Target, a methyltransferase type 12 domain-containing protein from Lecanorineae: MTANIEATENKPLLPEKAARIQATETYSHWLLTVYDWWVLGVVTTDAWRCPTTSYLLPFFRKRASLKHLDIGVGTGYYLSNADFPPEATVTLVDLNANSLETAAARLGREGTRTVLQDIFEPLPKNLGNFDSISLFYLMHCLPGSVEQKCQIFGHLKERLNDGGCVYGTTILGAGVEHNFFGRAILTLGNSKGVFTNRNDSEAGFENALKVYFEEVELELQGTVLMFKCSKPKIA

Starting design, an 85-residue minibinder: MSDLEFYLEEESYDDNEGKVVYRKKDGDYTFVSTLILVKNDDDDDNVDLYIELYVYDENGNLLEELTIPEEIEGGFDDFVVSRRR

Structure prediction before any mutation:
């Protein structure tokens, strides 16, 4: 049910609701500007207890390399703050065309490739291989068990150049303590199907990732698991 | 700075409800967000979450007022999840 309740102008009042809807592009810009602050700043700090600028951004930067693939691009926050050198190439994969457009524009690099695709499907061969593949805040949204989610690494591991790595972050639903704020978000997110991580645990990811990689490094901060995988197994 | 800094401006809790107010200045705009947590019963897993967002211009005039999940396009999903792939 969508009731267009005409908000009294409050400008210093808000414009009429209908006018705000028709100005979706401008409105979306403000939401995207605030989105990073709220989600990556407030929620990640106070709910997940893993401050982005102290842990997640340094983790992204440390492993981002010259031929980089980002999966689940969000608003492009990490990409735009990664300080890629001029010779780097960046490829973006997402199911959401608006996210790809926003992230590519925010990154602002000539030659950036965007691929609108479900990560459960193998990537087009003409994309070549990568030195670094990032999956930040993606796994907790993927369907299935940790084992099923990690099936994506069956094809992703084949896309690494020698010495390359796959790395990412995810919110755990099991084996960690959530505060009141985090429990509220998890409960609502899982009830809506936005999160599918009730049973996602560090041990589950360790076991599942080791099926595909010889080297698996895990770090837990708050309720966020940071993982880095290298030396893909042949098979 | 237009990054992830914020101020915790207000915080209050009682047995069934929590309220937290966050503030951030970003260029010519000031963003104020009020988080309201409502416990529906004795089960810690049964909590409603409401997020109000206010945007002010450089002169302190209110430009936007939104309540999640109903008043922001994409709702709760866009505002609490690092965009699904």
């Amino acid at each position: 049910m969508t009731a267009n309740i005409e908000a009294t102008e409050n400008k210093p009042l808000l414009p009429e609701k209908a006018a705000r809807i028709q100005a979706t592009e401008t409105y979306s810009h403000w939401l995207l500007t605030v989105y990073d602050w709220w989600v990556l700043g407030v929620v990640t700090t106070d709910a997940w207890r893993c401050p982005t600028t102290s842990y997640l951004l340094p983790f992204f930067r440390k492993r981002a390399s010259l031929k980089h693939l980002d999966i689940g691009v969000g608003t492009g926050y990490y990409l735009s703050n990664a300080d890629f050198p001029p010779e780097a190439t960046v490829t973006l994969v997402d199911l959401n065309a608006n996210s790809l457009e926003t992230a590519a524009a925010r990154l602002g690099r000539e030659g950036t490739r965007t691929v609108l695709q479900d990560i459960f499907e193998p990537l087009p061969k003409n994309l070549g291989n990568f030195d670094s593949i990032s999956l930040f805040y993606l796994m907790h949204c993927l369907p299935g068990s940790v084992e099923q989610k990690c099936q994506i690494f069956g094809h992703l591991k084949e896309r690494l150049n020698d010495g390359g790595c796959v790395y990412g972050t995810t919110i755990l639903g099991a084996g960690v303590e959530h505060n009141f704020f985090g429990r509220a978000i998890l409960t609502l997110g899982n009830s809506k199907g936005v999160f599918t991580n009730r049973n996602d645990s560090e041990a589950g990811f360790e076991n599942a990732l080791k099926v595909y990689f010889e080297e698996v490094e895990l770090e837990l901060q708050g309720t966020v698991l940071m993982f880095k995988c290298s030396k893909p197994k042949i098979a | 700075m237009s990054d992830l800094e914020f101020y915790l401006e207000e915080e209050s809790y009682d047995d069934n409800e929590g309220k937290v107010v966050y503030r951030k200045k970003d260029g010519d705009y000031t963003f104020v967000s009020t988080l309201i947590l409502v416990k529906n019963d004795d089960d810690d897993d049964n909590v409603d979450l409401y997020i109000e967002l206010y945007v002010y211009d450089e002169n302190g005039n209110l430009l936007e007022e939104l309540t999640i999940p109903e008043e922001i396009e994409g709702g709760f999903d866009d505002f609490v999840v690092s965009r699904r792939r």

The site was largely helical and rich in aromatic side chains. One part comprised target W30, V34, W37, W38 and V42, bordered by the acidic D46, and another lay around target F180, F181 and A184. The binder met this surface with a β-sheet, an N-terminal loop and a C-terminal helix. All structures and changes in binding described here were computed, and none was measured.

The first step made two substitutions in the binder, Y to F at position 7 and L to I at position 53. Predicted affinity rose, and both entered the working design. Position 7, on the first strand, had no stable contact with the target in either form, while position 53, on the fourth strand, lay against target V34 in both. The binder shifted, and its L37 reached target F181. The β-branched isoleucine may have suited the strand, but the contacts offered no clear explanation and neither substitution was tested alone.

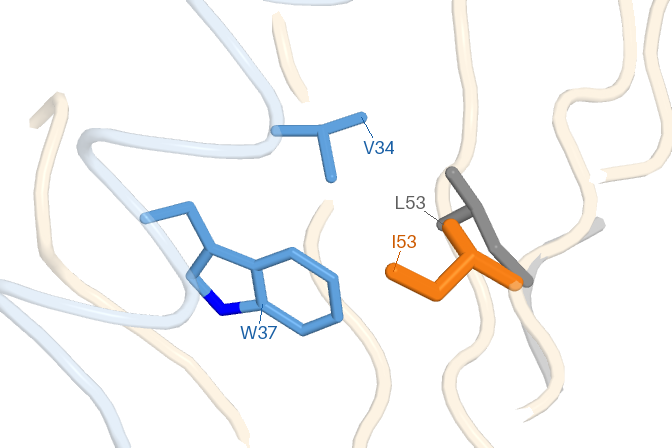
L to I at position 53, with the old side chain in gray, the new one in orange, and target V34 and W37 in blue. Only one of the repeated predictions is pictured each time, with dashes for its possible hydrogen bonds; the discussion ignores those that don't recur across predictions.

Step 2 changed F to Y at position 79, in the helix. Computed binding went up sharply, and the tyrosine was kept. The phenylalanine had rested on target V34 and Y35, whereas the tyrosine lay against target R183 and A184 and hydrogen-bonded to T187. As the binder shifted, its L35 met target F180, and its E70 met target L188 and formed a salt bridge with K192. Binder L37 and V47 gave up some packing. The added hydroxyl may have favored this arrangement by suiting the ring to a partly polar surface.

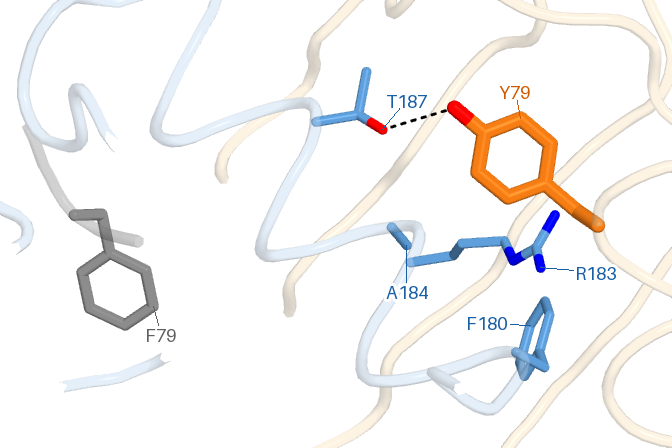
F to Y at position 79 beside target F180, R183, A184 and T187, with the old binder laid onto the new pose.

Step 3 combined M to G at position 1 with S to T at position 82. Predicted binding was essentially unchanged, and neither was retained. Glycine lost the methionine's contact with target N81. In the helix, serine had only grazed target H178, N179, F180 and R183, and threonine grazed R183 alone. These peripheral contacts appeared to matter little.

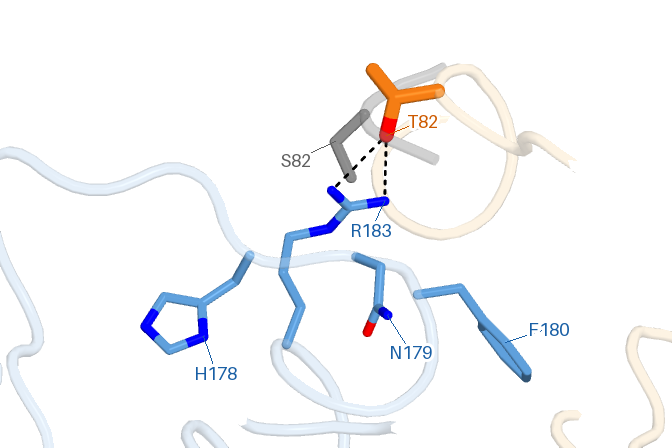
S to T at position 82 beside target H178, N179, F180 and R183.

Step 4 changed K to Q at position 24, on the second strand. The variant was less likely to bind, by the model, so lysine stayed. Both residues lay against target W37, and glutamine added a hydrogen bond to it. However, binder Y22 lost its contact with that tryptophan, and binder L49 left target A184. Lysine's long, positively charged side chain may have been a better partner for the indole ring than a neutral amide.

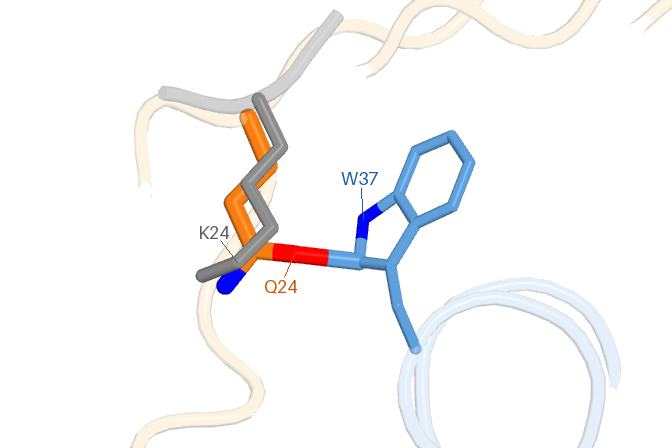
K to Q at position 24 beside target W37.

In step 5, the substitution was I to N at position 72, on the fifth strand. Predicted affinity fell steeply, and it was discarded. Isoleucine had nestled against target A184, T187 and L188. Asparagine only brushed target K192, and the binder adopted a different pose. A polar amide was probably a poor match for this mostly nonpolar patch.

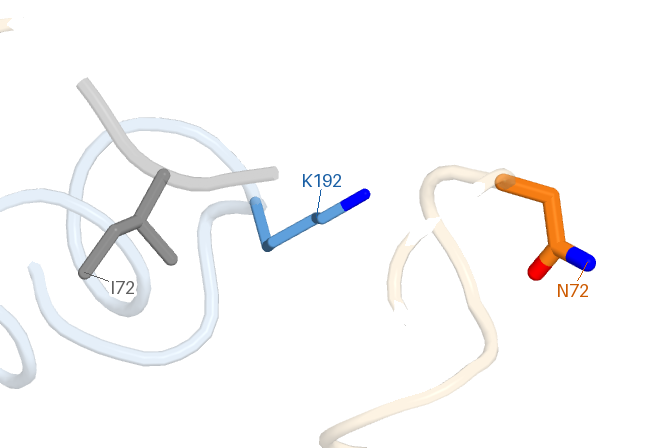
I to N at position 72 near target K192, with the old binder laid onto the new pose.

Step 6 paired I to L at position 72 with R to K at position 83. Computed binding went down markedly, and the working design stood. In a shifted pose, leucine met target W38 instead of the patch around A184, while lysine lost the contact that arginine had made from the helix to target F180. Binder L35 also left that phenylalanine. Two conservative changes had rearranged the interface, and this step could not separate their effects.

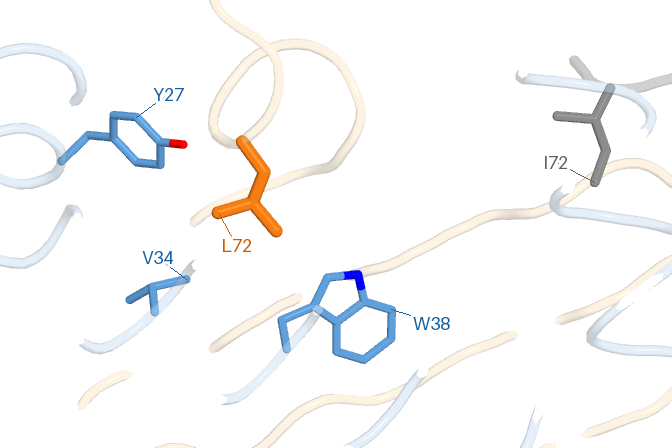
I to L at position 72 near target Y27, V34 and W38, with the old binder laid onto the new pose.

Step 7 changed L to Y at position 37, on the third strand. Predicted binding was greatly reduced, and leucine was retained. Tyrosine kept the contact with target F180 and added A184, but the binder moved. Despite new contacts elsewhere, its L35, L49 and E70 parted from target F180, A184 and L188, respectively. The larger ring may have crowded its neighbors out of place.

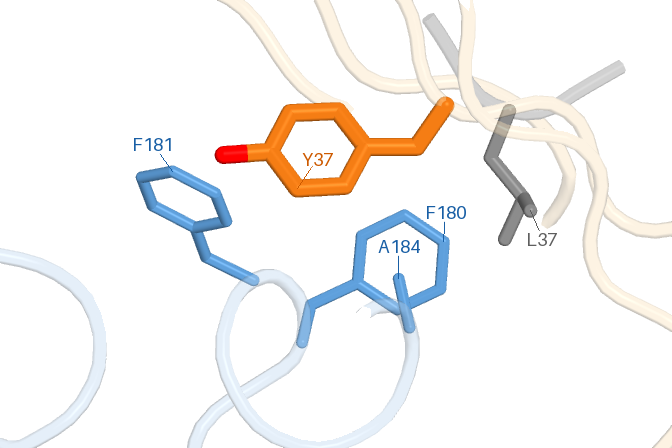
L to Y at position 37 beside target F180, F181 and A184.

Step 8 introduced Y to L at position 22 and E to M at position 64. Predicted affinity fell, and both were dropped. From the second strand, tyrosine had touched target W37, V42, D46 and F181 and hydrogen-bonded to D46. Leucine reached only D46, without the bond. Methionine, on the fifth strand, extended the contact with target W30 to L31 and V34, while binder L4 and F6 lost some packing. The gains apparently failed to offset the losses, although neither substitution was isolated.

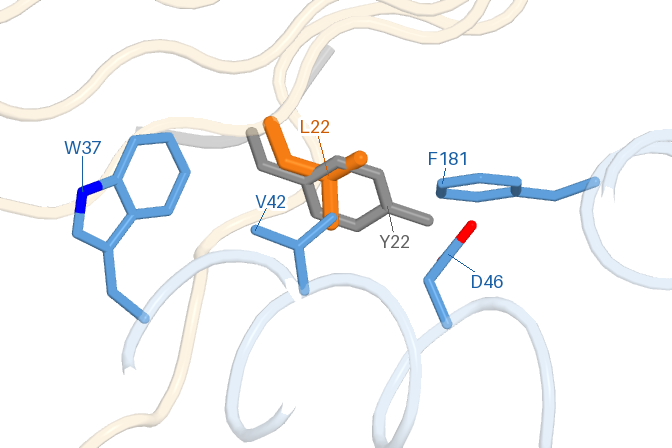
Y to L at position 22 beside target W37, V42, D46 and F181.

Step 9 combined E to F at position 5 with I to L at position 72. Computed binding stayed about level, and the working design was left as it was. Either side chain at loop position 5 only skimmed target W37. This time, leucine preserved the isoleucine's contacts with target A184, T187 and L188. It could therefore be accommodated, which suggested that the fall in step 6 depended on the accompanying substitution.

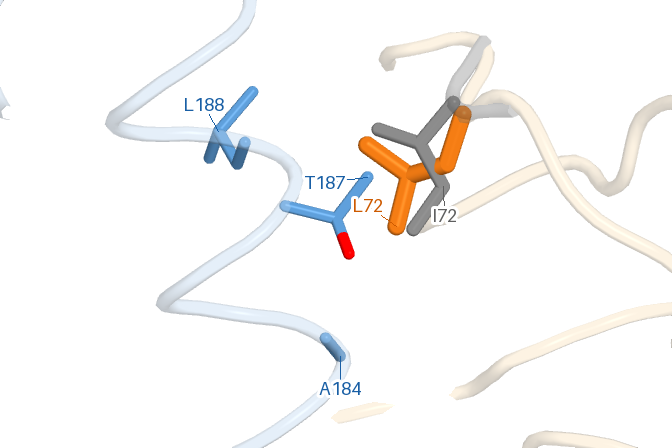
I to L at position 72 beside target A184, T187 and L188.

Step 10 changed F to L at position 6, in the N-terminal loop. By the model, the variant was far less likely to bind, and it was set aside. Phenylalanine had spanned target W37, G41, V42, T45 and D46, but with leucine the binder could not be placed reliably. Glycine leaves a hollow on a helix surface, and a broad, flat ring probably filled the space over target G41 better than a smaller, branched side chain.

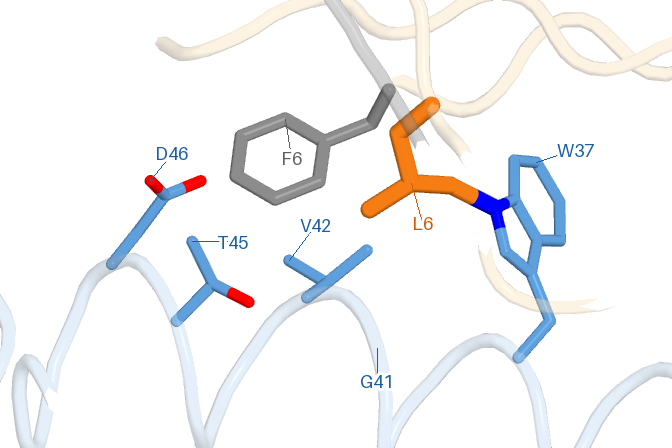
F to L at position 6 beside target W37, G41, V42, T45 and D46.

In step 11, M to G at position 1 was joined by Y to L at position 13. Predicted affinity fell sharply, and neither was adopted. Methionine had touched target N81, and tyrosine, on the first strand, had rested on target F180. The variant gave no dependable pose. Since the glycine had been tolerated in step 3, loss of the aromatic contact was a plausible cause, though it was not tested alone.

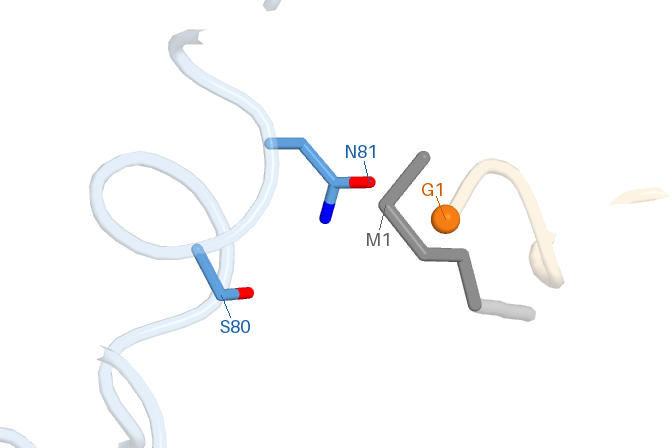
M to G at position 1 near target S80 and N81.

Step 12 changed F to K at position 6 and Y to A at position 22. Predicted binding was strongly reduced, and both aromatic residues stayed in the working design. Their rings had shared target W37, V42 and D46, and without them the binder's placement was uncertain. A flexible, charged chain and a methyl group presumably could not cover the same surface.

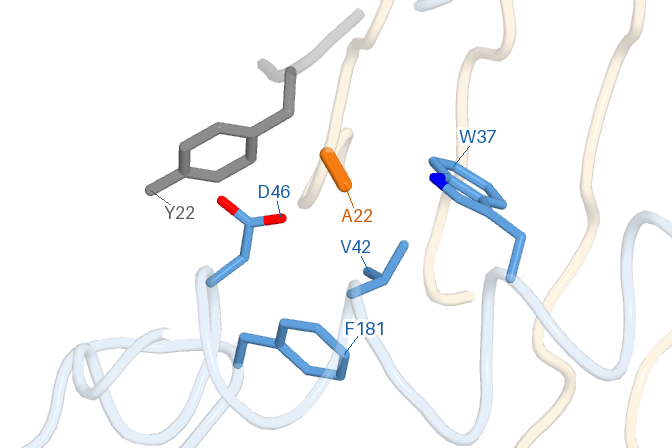
Y to A at position 22 beside target W37, V42, D46 and F181.

Step 13 paired G to L at position 18 with F to Y at position 31. Computed binding went up, and both were carried forward. On the second strand, glycine had scarcely reached target F180, whereas leucine packed against it. On the third strand, tyrosine preserved the phenylalanine's contacts with target T33, V34 and W37. Binder L37 gained target A184, and binder Y79 lost its hydrogen bond to target T187, so that bond appeared dispensable. Fuller burial of target F180 may have helped, but the two substitutions were not separated.

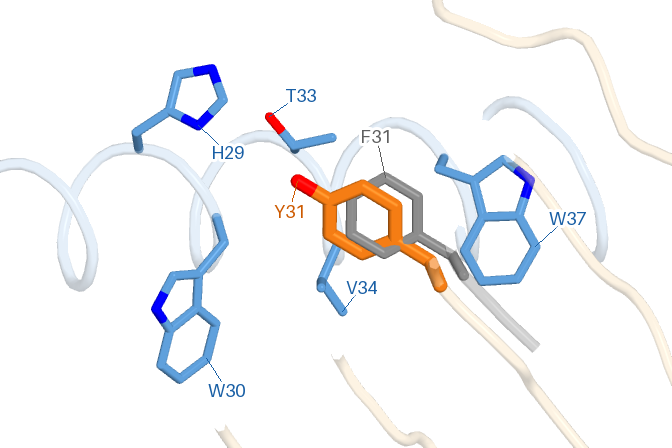
F to Y at position 31 beside target H29, W30, T33, V34 and W37.

Step 14 combined F to L at position 6 with E to P at position 64. The model rated the variant much less likely to bind, and it was discarded. Phenylalanine had covered the surface around target G41, and glutamate had touched target W30. No reliable pose emerged after their replacement. Proline can disrupt a strand, but the leucine alone had produced a large fall in step 10, so the proline's own effect remained unknown.

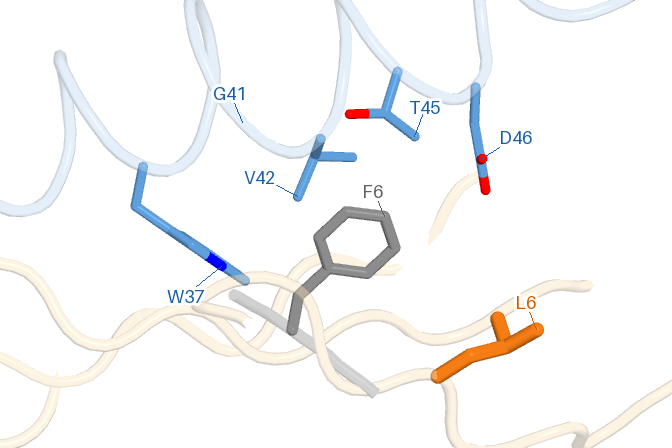
F to L at position 6 beside target W37, G41, V42, T45 and D46, with the variant laid onto the earlier design's pose.

Step 15 changed R to M at position 83 and R to Q at position 85. Predicted affinity held roughly steady, and neither was kept. Methionine lay against target F180, which arginine by then only grazed, but binder L37 lost its contact with that ring. At the C-terminus, glutamine gave up a salt bridge to target D46. These effects may have been small or may have cancelled.

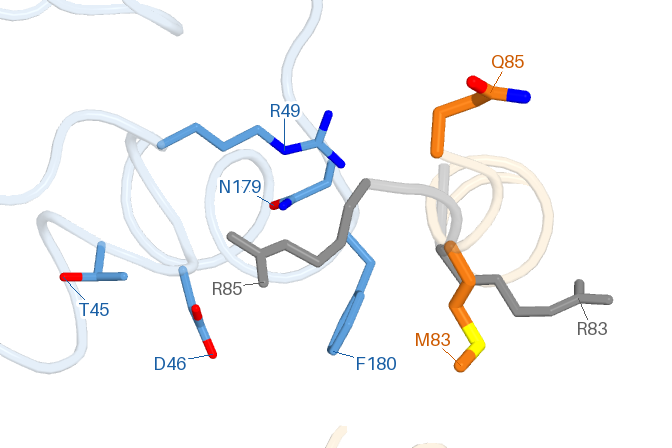
R to Q at position 85 and R to M at position 83 near target T45, D46, R49, N179 and F180.

The best design was that of step 13, with predicted binding greatly improved over the start. It carried Y to F at position 7, G to L at position 18, F to Y at position 31, L to I at position 53 and F to Y at position 79.

Final design: MSDLEFFLEEESYDDNELKVVYRKKDGDYTYVSTLILVKNDDDDDNVDLYIEIYVYDENGNLLEELTIPEEIEGGFDDYVVSRRR

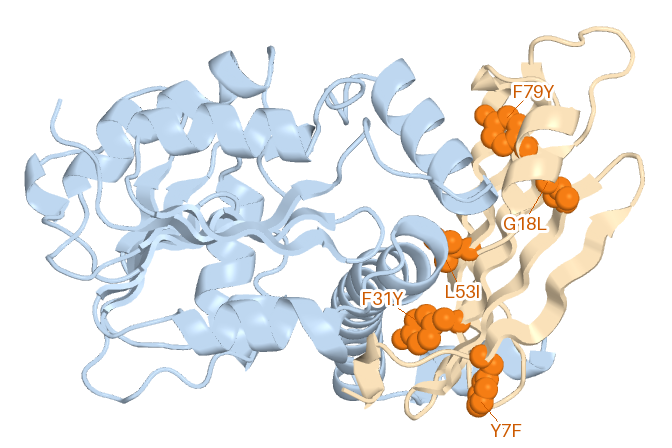
The final complex, with the target in pale blue, the binder in pale orange and the side chains that differ from the start as orange spheres.

Overall, the predictions favored a binder that covered both hydrophobic parts of the site. Around target W37 and G41, the clearest preferences were phenylalanine at binder position 6 and lysine over glutamine at 24. Paired substitutions were also consistent with tyrosine at 22, hydrogen-bonded to target D46, and an aromatic ring at 31. Along target F180 to L188, the predictions favored tyrosine at binder position 79, isoleucine or possibly leucine at 72, and leucine at 37, with less direct support for leucine at 18 and tyrosine at 13. They disfavored removing the ring at 6, placing a small polar residue at 72 or putting a bulky ring at 37, and they gave no advantage to several variants that gained a contact while disturbing the packing nearby.